Q: An aspartate on one of the target's helices meets two different loops of this nanobody. What are the sequences around that encounter?

The target, a TRM11 family SAM-dependent methyltransferase from Vulcanisaeta: MDSIATDPPYNRLSISDIDLDTFYRKLAEEAYRVLRSRGYIAFSHPTYVDSLDWFLNVGFELVANGLQYVHGSLTRIIYVFRKP

The starting nanobody: EVQLVESGGGLVQPGGSLRLSCAASGFDIRLFPMAWFRQAPGKEREGVSGIRPVLGTTYYADSVKGRFTISSDNAKNTVYLQMNSLRPEDTAVYYCARIKRGSSSWDSPSLVDYWGKGTLVTVSS

Co-folded model of the target and the binder:
């Protein structure tokens, strides 16, 4: 798989049982498994979620990141990681 | 080789301001939590302020909240501590620190994997 672009769930107003920390750990693992060498994943989430270490730990390289002010107290981080 | 080099310390009167800089080399500050610690004579090192440079998230000890501001310039690989309304009790050697990835806190010296050499801040009349 050459690239993944996704807008994963985040729990801003949800009473869901999903643990966002566990979700991003699993996303990093699965993306690394299915992407080919030199493949990319791009995604965003609110800055109160911290996904960086999960992606670095499975072997991704950080290619780009950016902050996006949405409104009020919501700021999002945009990441682009590459499988080397 | 990982290096953290602090600068900007000095002598200042109470109520004054100083800006500390921590120039990092040998790694990308976006990939690690970063923090300032301080150690006054006869005391243990204590956390002052922390930052996640990639996220821009910041943390402060209660004793400095509202007076100190941590920031980073990721393009320059540098972390800053702006210290305003300084008090005599802020007198200490200030250390830049890199925190191990995956750490559960920002203010524990046991979670630091690299320390800077320190810069002295003296607040006195």
């Amino acid at each position: 798989m050459d690239s993944i672009a996704t807008d994963p769930p985040y729990n801003r107003l949800s009473i869901s049982d999903i643990d966002l920390d566990t979700f991003y750990r699993k996303l990093a693992e699965e993306a690394y498994r299915v992407l080919r060498s030199r493949g990319y994943i791009a995604f965003s989430h609110p800055t109160y979620v911290d996904s960086l270490d999960w992606f670095l730990n499975v072997g991704f390289e950080l290619v780009a990141n950016g902050l996006q002010y949405v409104h009020g107290s919501l700021t999002r981080i945009i990441y682009v990681f590459r499988k080397p | 080789e990982v290096q953290l080099v602090e600068s900007g310390g000095g002598l200042v009167q109470p109520g004054g301001s100083l800006r500390l800089s921590c120039a990092a080399s040998g790694f990308d500050i976006r990939l690690f939590p970063m923090a300032w610690f301080r150690q006054a004579p006869g005391k243990e090192r204590e956390g002052v302020s922390g930052i996640r440079p990639v996220l821009g998230t910041t943390y402060y000890a209660d004793s400095v909240k509202g007076r100190f501001t941590i920031s980073s310039d990721n393009a320059k690989n540098t972390v800053y501590l702006q210290m305003n309304s300084l008090r005599p009790e802020d007198t200490a050697v200030y250390y830049c620190a890199r925190i191990k990835r995956g750490s559960s806190s920002w203010d524990s010296p046991s979670l630091v994997d690299y320390w800077g050499k320190g810069t002295l801040v003296t607040v006195s009349s």

A: That aspartate is the target's Asp53, and the binder's CDR2 and CDR3 both reach it. CDR1 and CDR2 also cover a largely hydrophobic patch spanning the helix and nearby strands. All structures and binding effects here are computed, not measured. Numbering is sequential along each chain, with no antibody scheme. Substituted residues are always the binder's, and the residues they touch are the target's.

Q: Ser103 in CDR3 has no stable contact. Does serine 103 to asparagine improve or worsen predicted binding?

A: It improves it, and this becomes the working design. Asn103 has no stable contact either, so the contacts leave the gain unexplained.

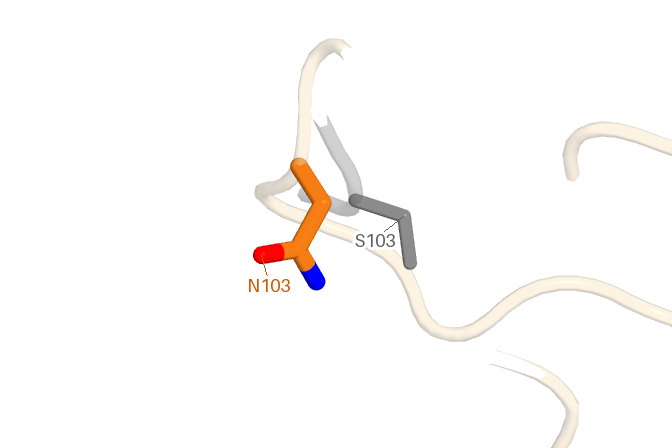
Serine 103 to asparagine, with the old side chain gray, the new one orange, and no target residue (blue in other close-ups) near enough to draw. Throughout, dashed lines are the polar contacts of just the one model drawn; only those that persist from model to model count as bonds in the text.

Q: In CDR1, Arg30 hydrogen-bonds to Asn65 and Leu31 rests on Leu56 and Leu62. In CDR2, Arg52 forms salt bridges with Asp50 and Asp53. Do arginine 30 to leucine, leucine 31 to alanine and arginine 52 to phenylalanine strengthen modelled binding?

A: No, it gets far weaker, with no reliable pose. Polar and hydrophobic contacts are altered together, so the cause is unclear.

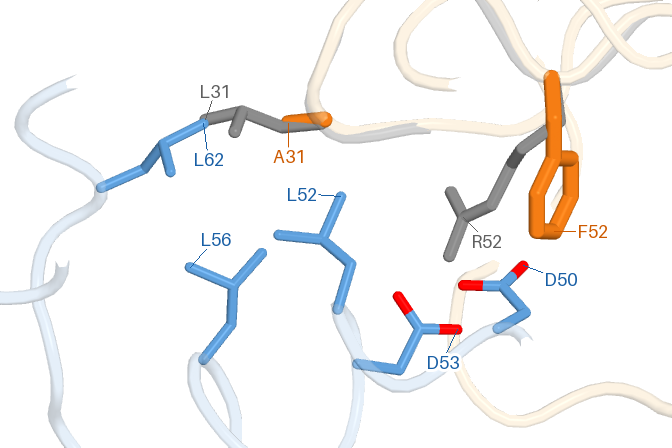
Leucine 31 to alanine and arginine 52 to phenylalanine, overlaid on the earlier pose near the target's Asp50, Asp53, Leu56 and Leu62.

Q: What is the estimate for leucine 31 to alanine alone, at that contact with Leu56 and Leu62?

A: It greatly weakens binding, by this estimate, and the pose becomes uncertain. Alanine's methyl group probably cannot reach the target's leucines.

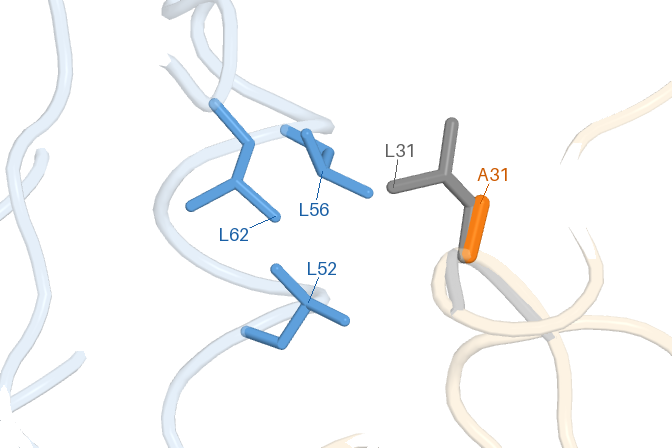
Leucine 31 to alanine, overlaid on the earlier pose near the target's Leu52, Leu56 and Leu62.

Q: Leu55 in CDR2 lies against Thr47, Asp50 and Ile77, and Arg101 in CDR3 against Asp53 and Leu56. Assume leucine 31 to phenylalanine, leucine 55 to serine and arginine 101 to methionine. Is binding predicted to drop?

A: Yes, steeply, and the binder finds no settled position. Serine offers less hydrophobic surface and methionine lacks arginine's charge, but no substitution is isolated.

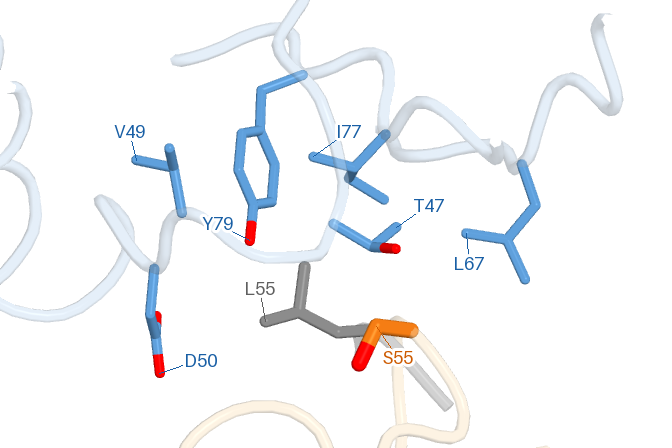
Leucine 55 to serine, overlaid on the earlier pose near the target's Thr47, Asp50 and Ile77.

Q: Ser105 in CDR3 makes no lasting contact. What would you expect from serine 105 to arginine?

A: Expect roughly unchanged binding. Arg105 finds no partner, so its charge apparently adds nothing. Ser105 stays.

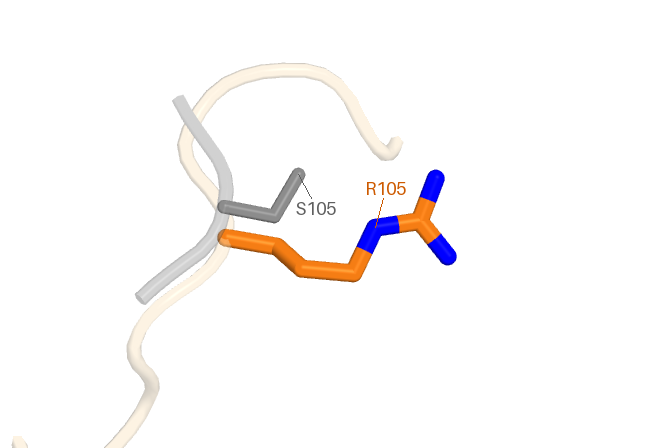
Serine 105 to arginine, with no target residue near enough to draw.

Q: Val54 in CDR2 nestles against Leu52, Asn65 and Tyr79, next to the binder's Leu55. Where does a variant with leucine 31 to glycine, valine 54 to leucine and leucine 55 to valine land relative to the working design?

A: Far below it in predicted binding, without a dependable pose. Removing the side chain at 31 could suffice, so this says little about the other substitutions.

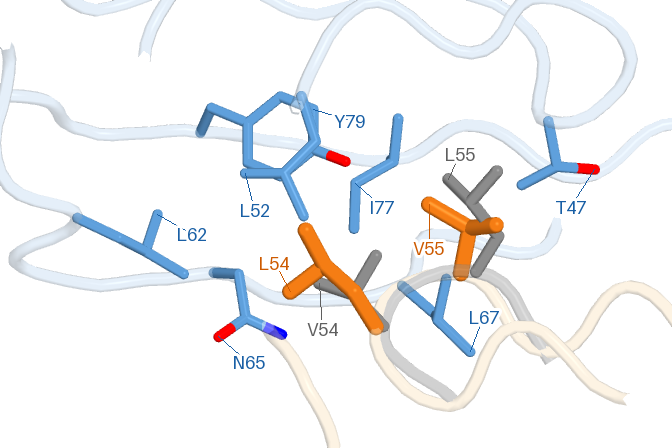
Valine 54 to leucine and leucine 55 to valine, overlaid on the earlier pose near the target's Leu52, Asn65, Ile77 and Tyr79.

Q: Gly102 in CDR3 hydrogen-bonds to Asp53 through its backbone. Do arginine 30 to alanine, arginine 101 to tryptophan and glycine 102 to serine improve or worsen predicted binding?

A: They worsen it greatly, leaving the placement unresolved. A bulky ring or the loss of glycine's flexibility might disturb CDR3 beside Asp53, though neither is examined alone.

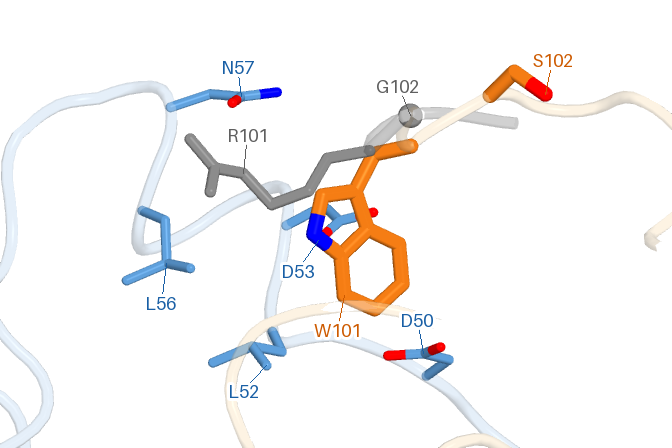
Arginine 101 to tryptophan and glycine 102 to serine, overlaid on the earlier pose near the target's Asp53, Leu56 and Asn57.

Q: Thr57 in CDR2 leans on Thr47. Do leucine 31 to proline, arginine 52 to glycine and threonine 57 to valine strengthen modelled binding?

A: No, it gets much weaker, and no convincing complex emerges. Losing both the leucine and the salt-bridging arginine would mask any effect of Val57.

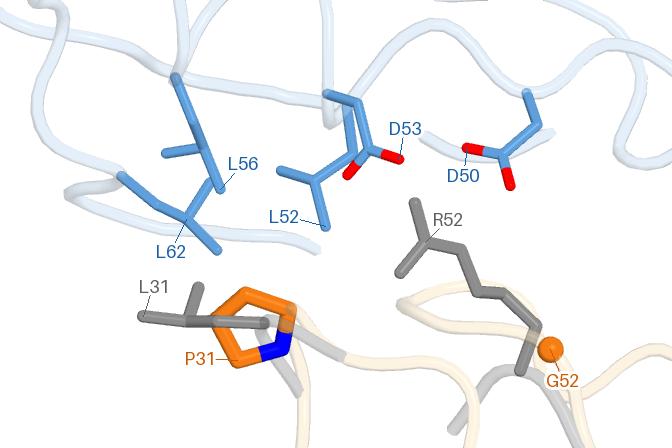
Leucine 31 to proline and arginine 52 to glycine, overlaid on the earlier pose near the target's Asp50, Asp53, Leu56 and Leu62.

Q: What is the estimate for arginine 52 to tyrosine alone, facing Asp50 and Asp53?

A: It sharply weakens binding, by this estimate, with no trustworthy pose. Tyrosine can donate a hydrogen bond, but these carboxylates probably need a positive charge.

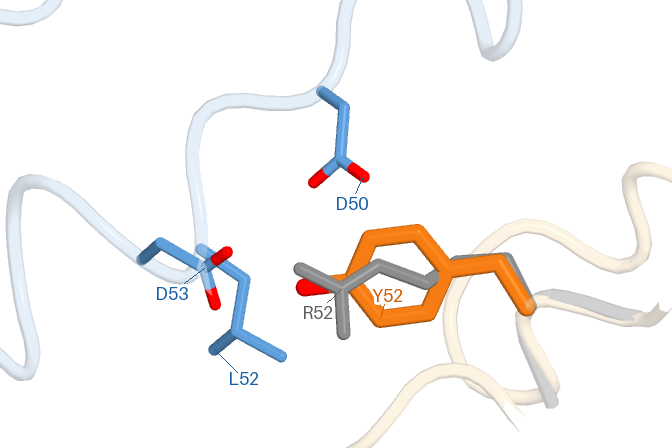
Arginine 52 to tyrosine, overlaid on the earlier pose near the target's Asp50, Leu52 and Asp53.

Q: Assume leucine 55 to alanine, at the contact with Thr47, Asp50 and Ile77. Is binding predicted to drop?

A: Yes, a long way, and the docking becomes uncertain. Leucine likely fills a space beside Ile77 that alanine leaves empty.

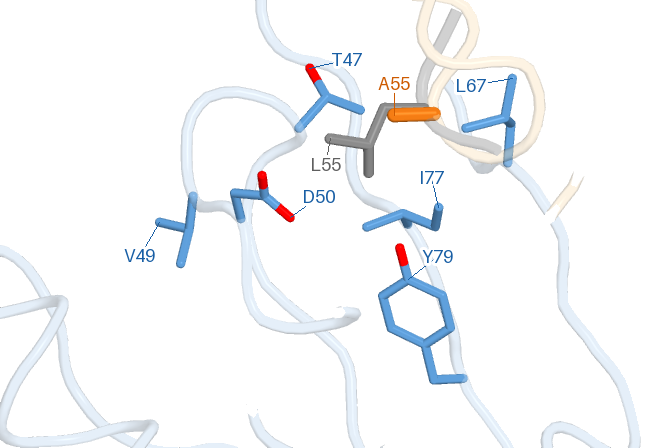
Leucine 55 to alanine, near the target's Thr47, Asp50 and Ile77.

Q: Arg30 bonds to Asn65, while Ile99 and Leu111 in CDR3 have no regular contact. What would you expect from arginine 30 to asparagine, isoleucine 99 to arginine and leucine 111 to alanine?

A: Expect stronger binding, probably, and all three enter the working design. Asn30 only grazes Leu52, Leu62 and Asn65, and Arg99 and Ala111 have no stable partner. The old hydrogen bond seems dispensable, but the contacts do not explain the gain.

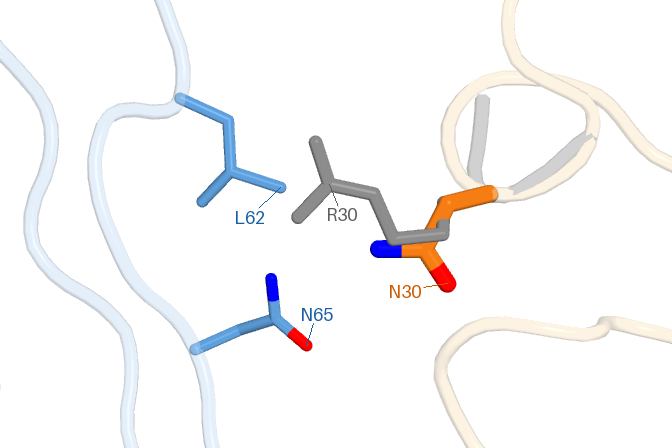
Arginine 30 to asparagine, near the target's Leu62 and Asn65.

Q: Phe32 in CDR1 and Lys100 and Ser105 in CDR3 hold no lasting contacts. Where does a variant with phenylalanine 32 to tyrosine, lysine 100 to arginine and serine 105 to arginine land?

A: On par in predicted binding, so the working design stands. None of the new side chains engages the target consistently.

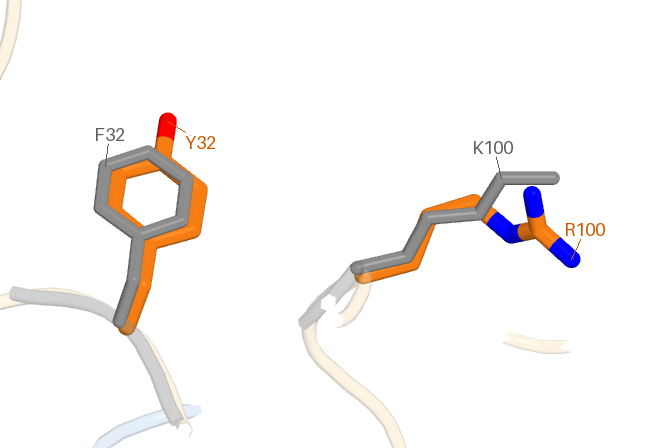
Phenylalanine 32 to tyrosine and lysine 100 to arginine, with no target residue near enough to draw.

Q: Does leucine 31 to phenylalanine alone, against Leu56 and Leu62, improve or worsen predicted binding?

A: It worsens it severely, with no well-defined pose. Since both alanine and phenylalanine fare badly, this spot seems to need leucine's size and shape as well as its hydrophobicity.

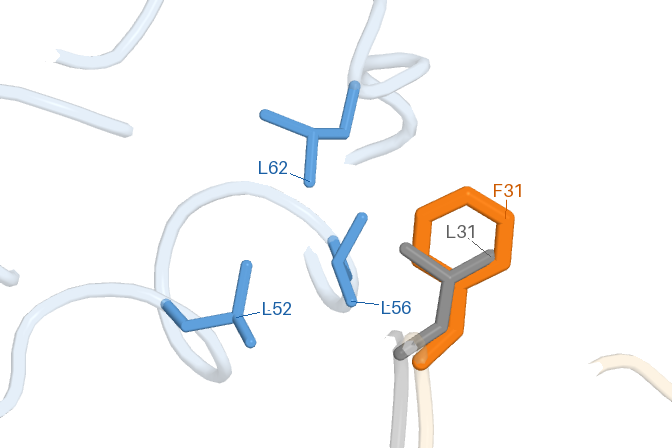
Leucine 31 to phenylalanine, near the target's Leu52, Leu56 and Leu62.

Q: Arg52, Arg101 and Gly102 all meet Asp53. Do arginine 52 to tyrosine, arginine 101 to tyrosine and glycine 102 to lysine strengthen modelled binding?

A: No, it gets far weaker, and the binder has no clear placement. Tyr52 is damaging alone, and the added lysine does not make up for the lost arginines.

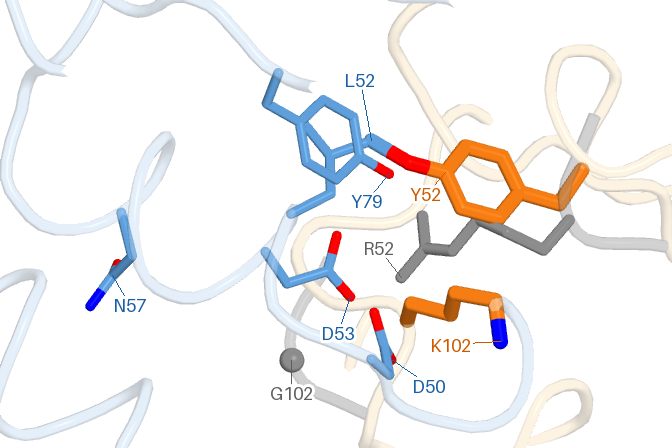
Arginine 52 to tyrosine and glycine 102 to lysine, near the target's Asp50, Asp53 and Asn57.

Q: What is the estimate for phenylalanine 32 to tyrosine alone, where there is no stable contact?

A: It preserves binding, by this estimate. The added hydroxyl finds no target partner, and Phe32 stays.

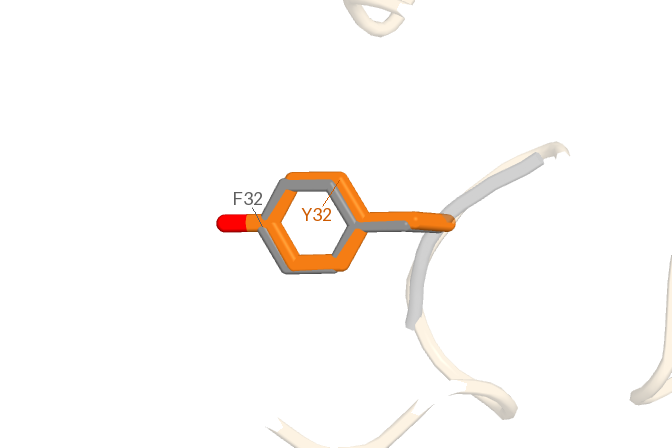
Phenylalanine 32 to tyrosine, with no target residue near enough to draw.

Q: Leu31 and Arg101 both touch Leu56, and Thr57 touches Thr47. Assume leucine 31 to aspartate, threonine 57 to valine and arginine 101 to glutamine. Is binding predicted to drop?

A: Yes, heavily, with no credible pose. Burying a carboxylate against leucines is costly and could be enough, though the other substitutions may contribute.

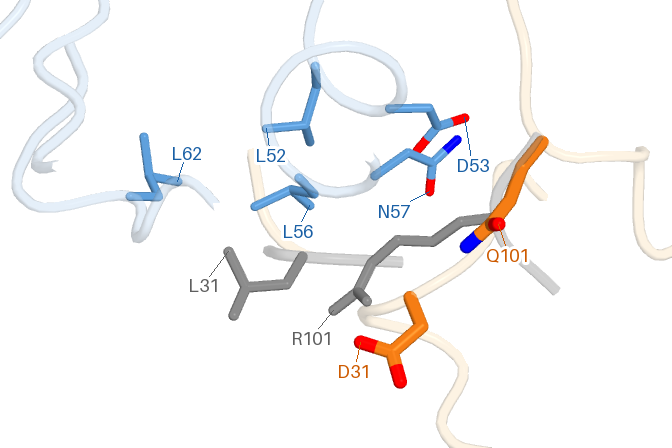
Leucine 31 to aspartate and arginine 101 to glutamine, near the target's Asp53, Leu56, Asn57 and Leu62.

Q: Pro33 in CDR1 brushes Asp53, Thr57 rests on Thr47, and Lys100 has no regular partner. What would you expect from proline 33 to leucine, threonine 57 to serine and lysine 100 to arginine?

A: Expect stronger binding, probably, and all three join the working design. Leu33 has no stable contact, Ser57 just skims Thr47, and Arg100 just skims Asp53. Elsewhere, Arg99 and Arg101 gain salt bridges to Asp53, and Arg101 settles against Asn57. The benefit may come from CDR3 seating better, though no single substitution can take the credit.

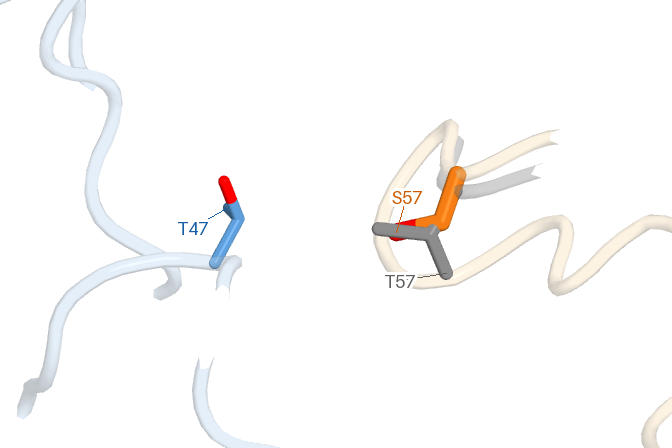
Threonine 57 to serine, near the target's Thr47.

Q: Leu55 covers Thr47, Asp50 and Ile77, Arg99 pairs with Asp53, and Asn103 now hydrogen-bonds to Asp21 and lies against Trp54. Where does a variant with leucine 55 to phenylalanine, arginine 99 to lysine and asparagine 103 to arginine land?

A: Far below the working design in predicted binding. Phe55 keeps Asp50 and Ile77 but loses Thr47, and Lys99 loses the salt bridge. Arg103 stays on Trp54 and forms a salt bridge with Asp21. The losses may outweigh that new pairing, but the effects cannot be separated.

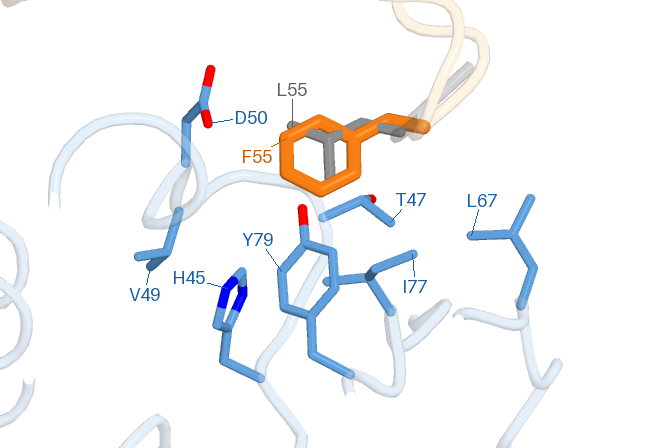
Leucine 55 to phenylalanine, near the target's Thr47, Asp50 and Ile77.

Q: Which design is best overall?

A: The one carrying Asn30, Leu33, Ser57, Arg99, Arg100, Asn103 and Ala111. Its predicted binding is far better than the starting nanobody's, and its interface is modelled with confidence.

Its sequence: EVQLVESGGGLVQPGGSLRLSCAASGFDINLFLMAWFRQAPGKEREGVSGIRPVLGSTYYADSVKGRFTISSDNAKNTVYLQMNSLRPEDTAVYYCARRRRGNSSWDSPSAVDYWGKGTLVTVSS

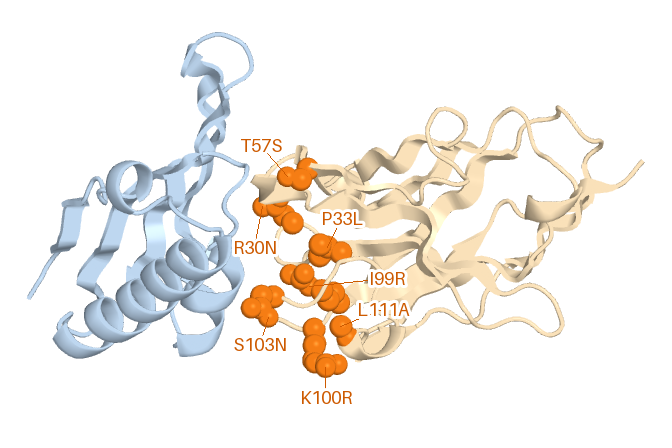
The final complex, with the target pale blue, the binder pale orange and the side chains that differ from the start as orange spheres.

Q: What does this target want from a binder?

A: The predictions favor positive charge around the target's Asp53, flanked by closely fitted aliphatic side chains. The binder's Arg52 bridges Asp50 and Asp53, while Arg99, Arg101 and the Gly102 backbone converge on Asp53. Leu31 sits on the target's Leu62, Val54 on Leu52, Asn65 and Tyr79, and Leu55 on Thr47, Asp50 and Ile77. Asn103 adds a hydrogen bond to Asp21 and contact with Trp54.

The clearest evidence supports keeping the binder's Leu31, Arg52 and Leu55, since each is predicted to suffer badly when replaced alone. Support for the other contacts comes mainly from the modelled structure and combined substitutions. The predictions argue against shrinking either leucine, putting an aromatic ring at 31 or removing the charge at 52, and they show no benefit from a charge at 105 or a hydroxyl at 32, where the target is out of reach.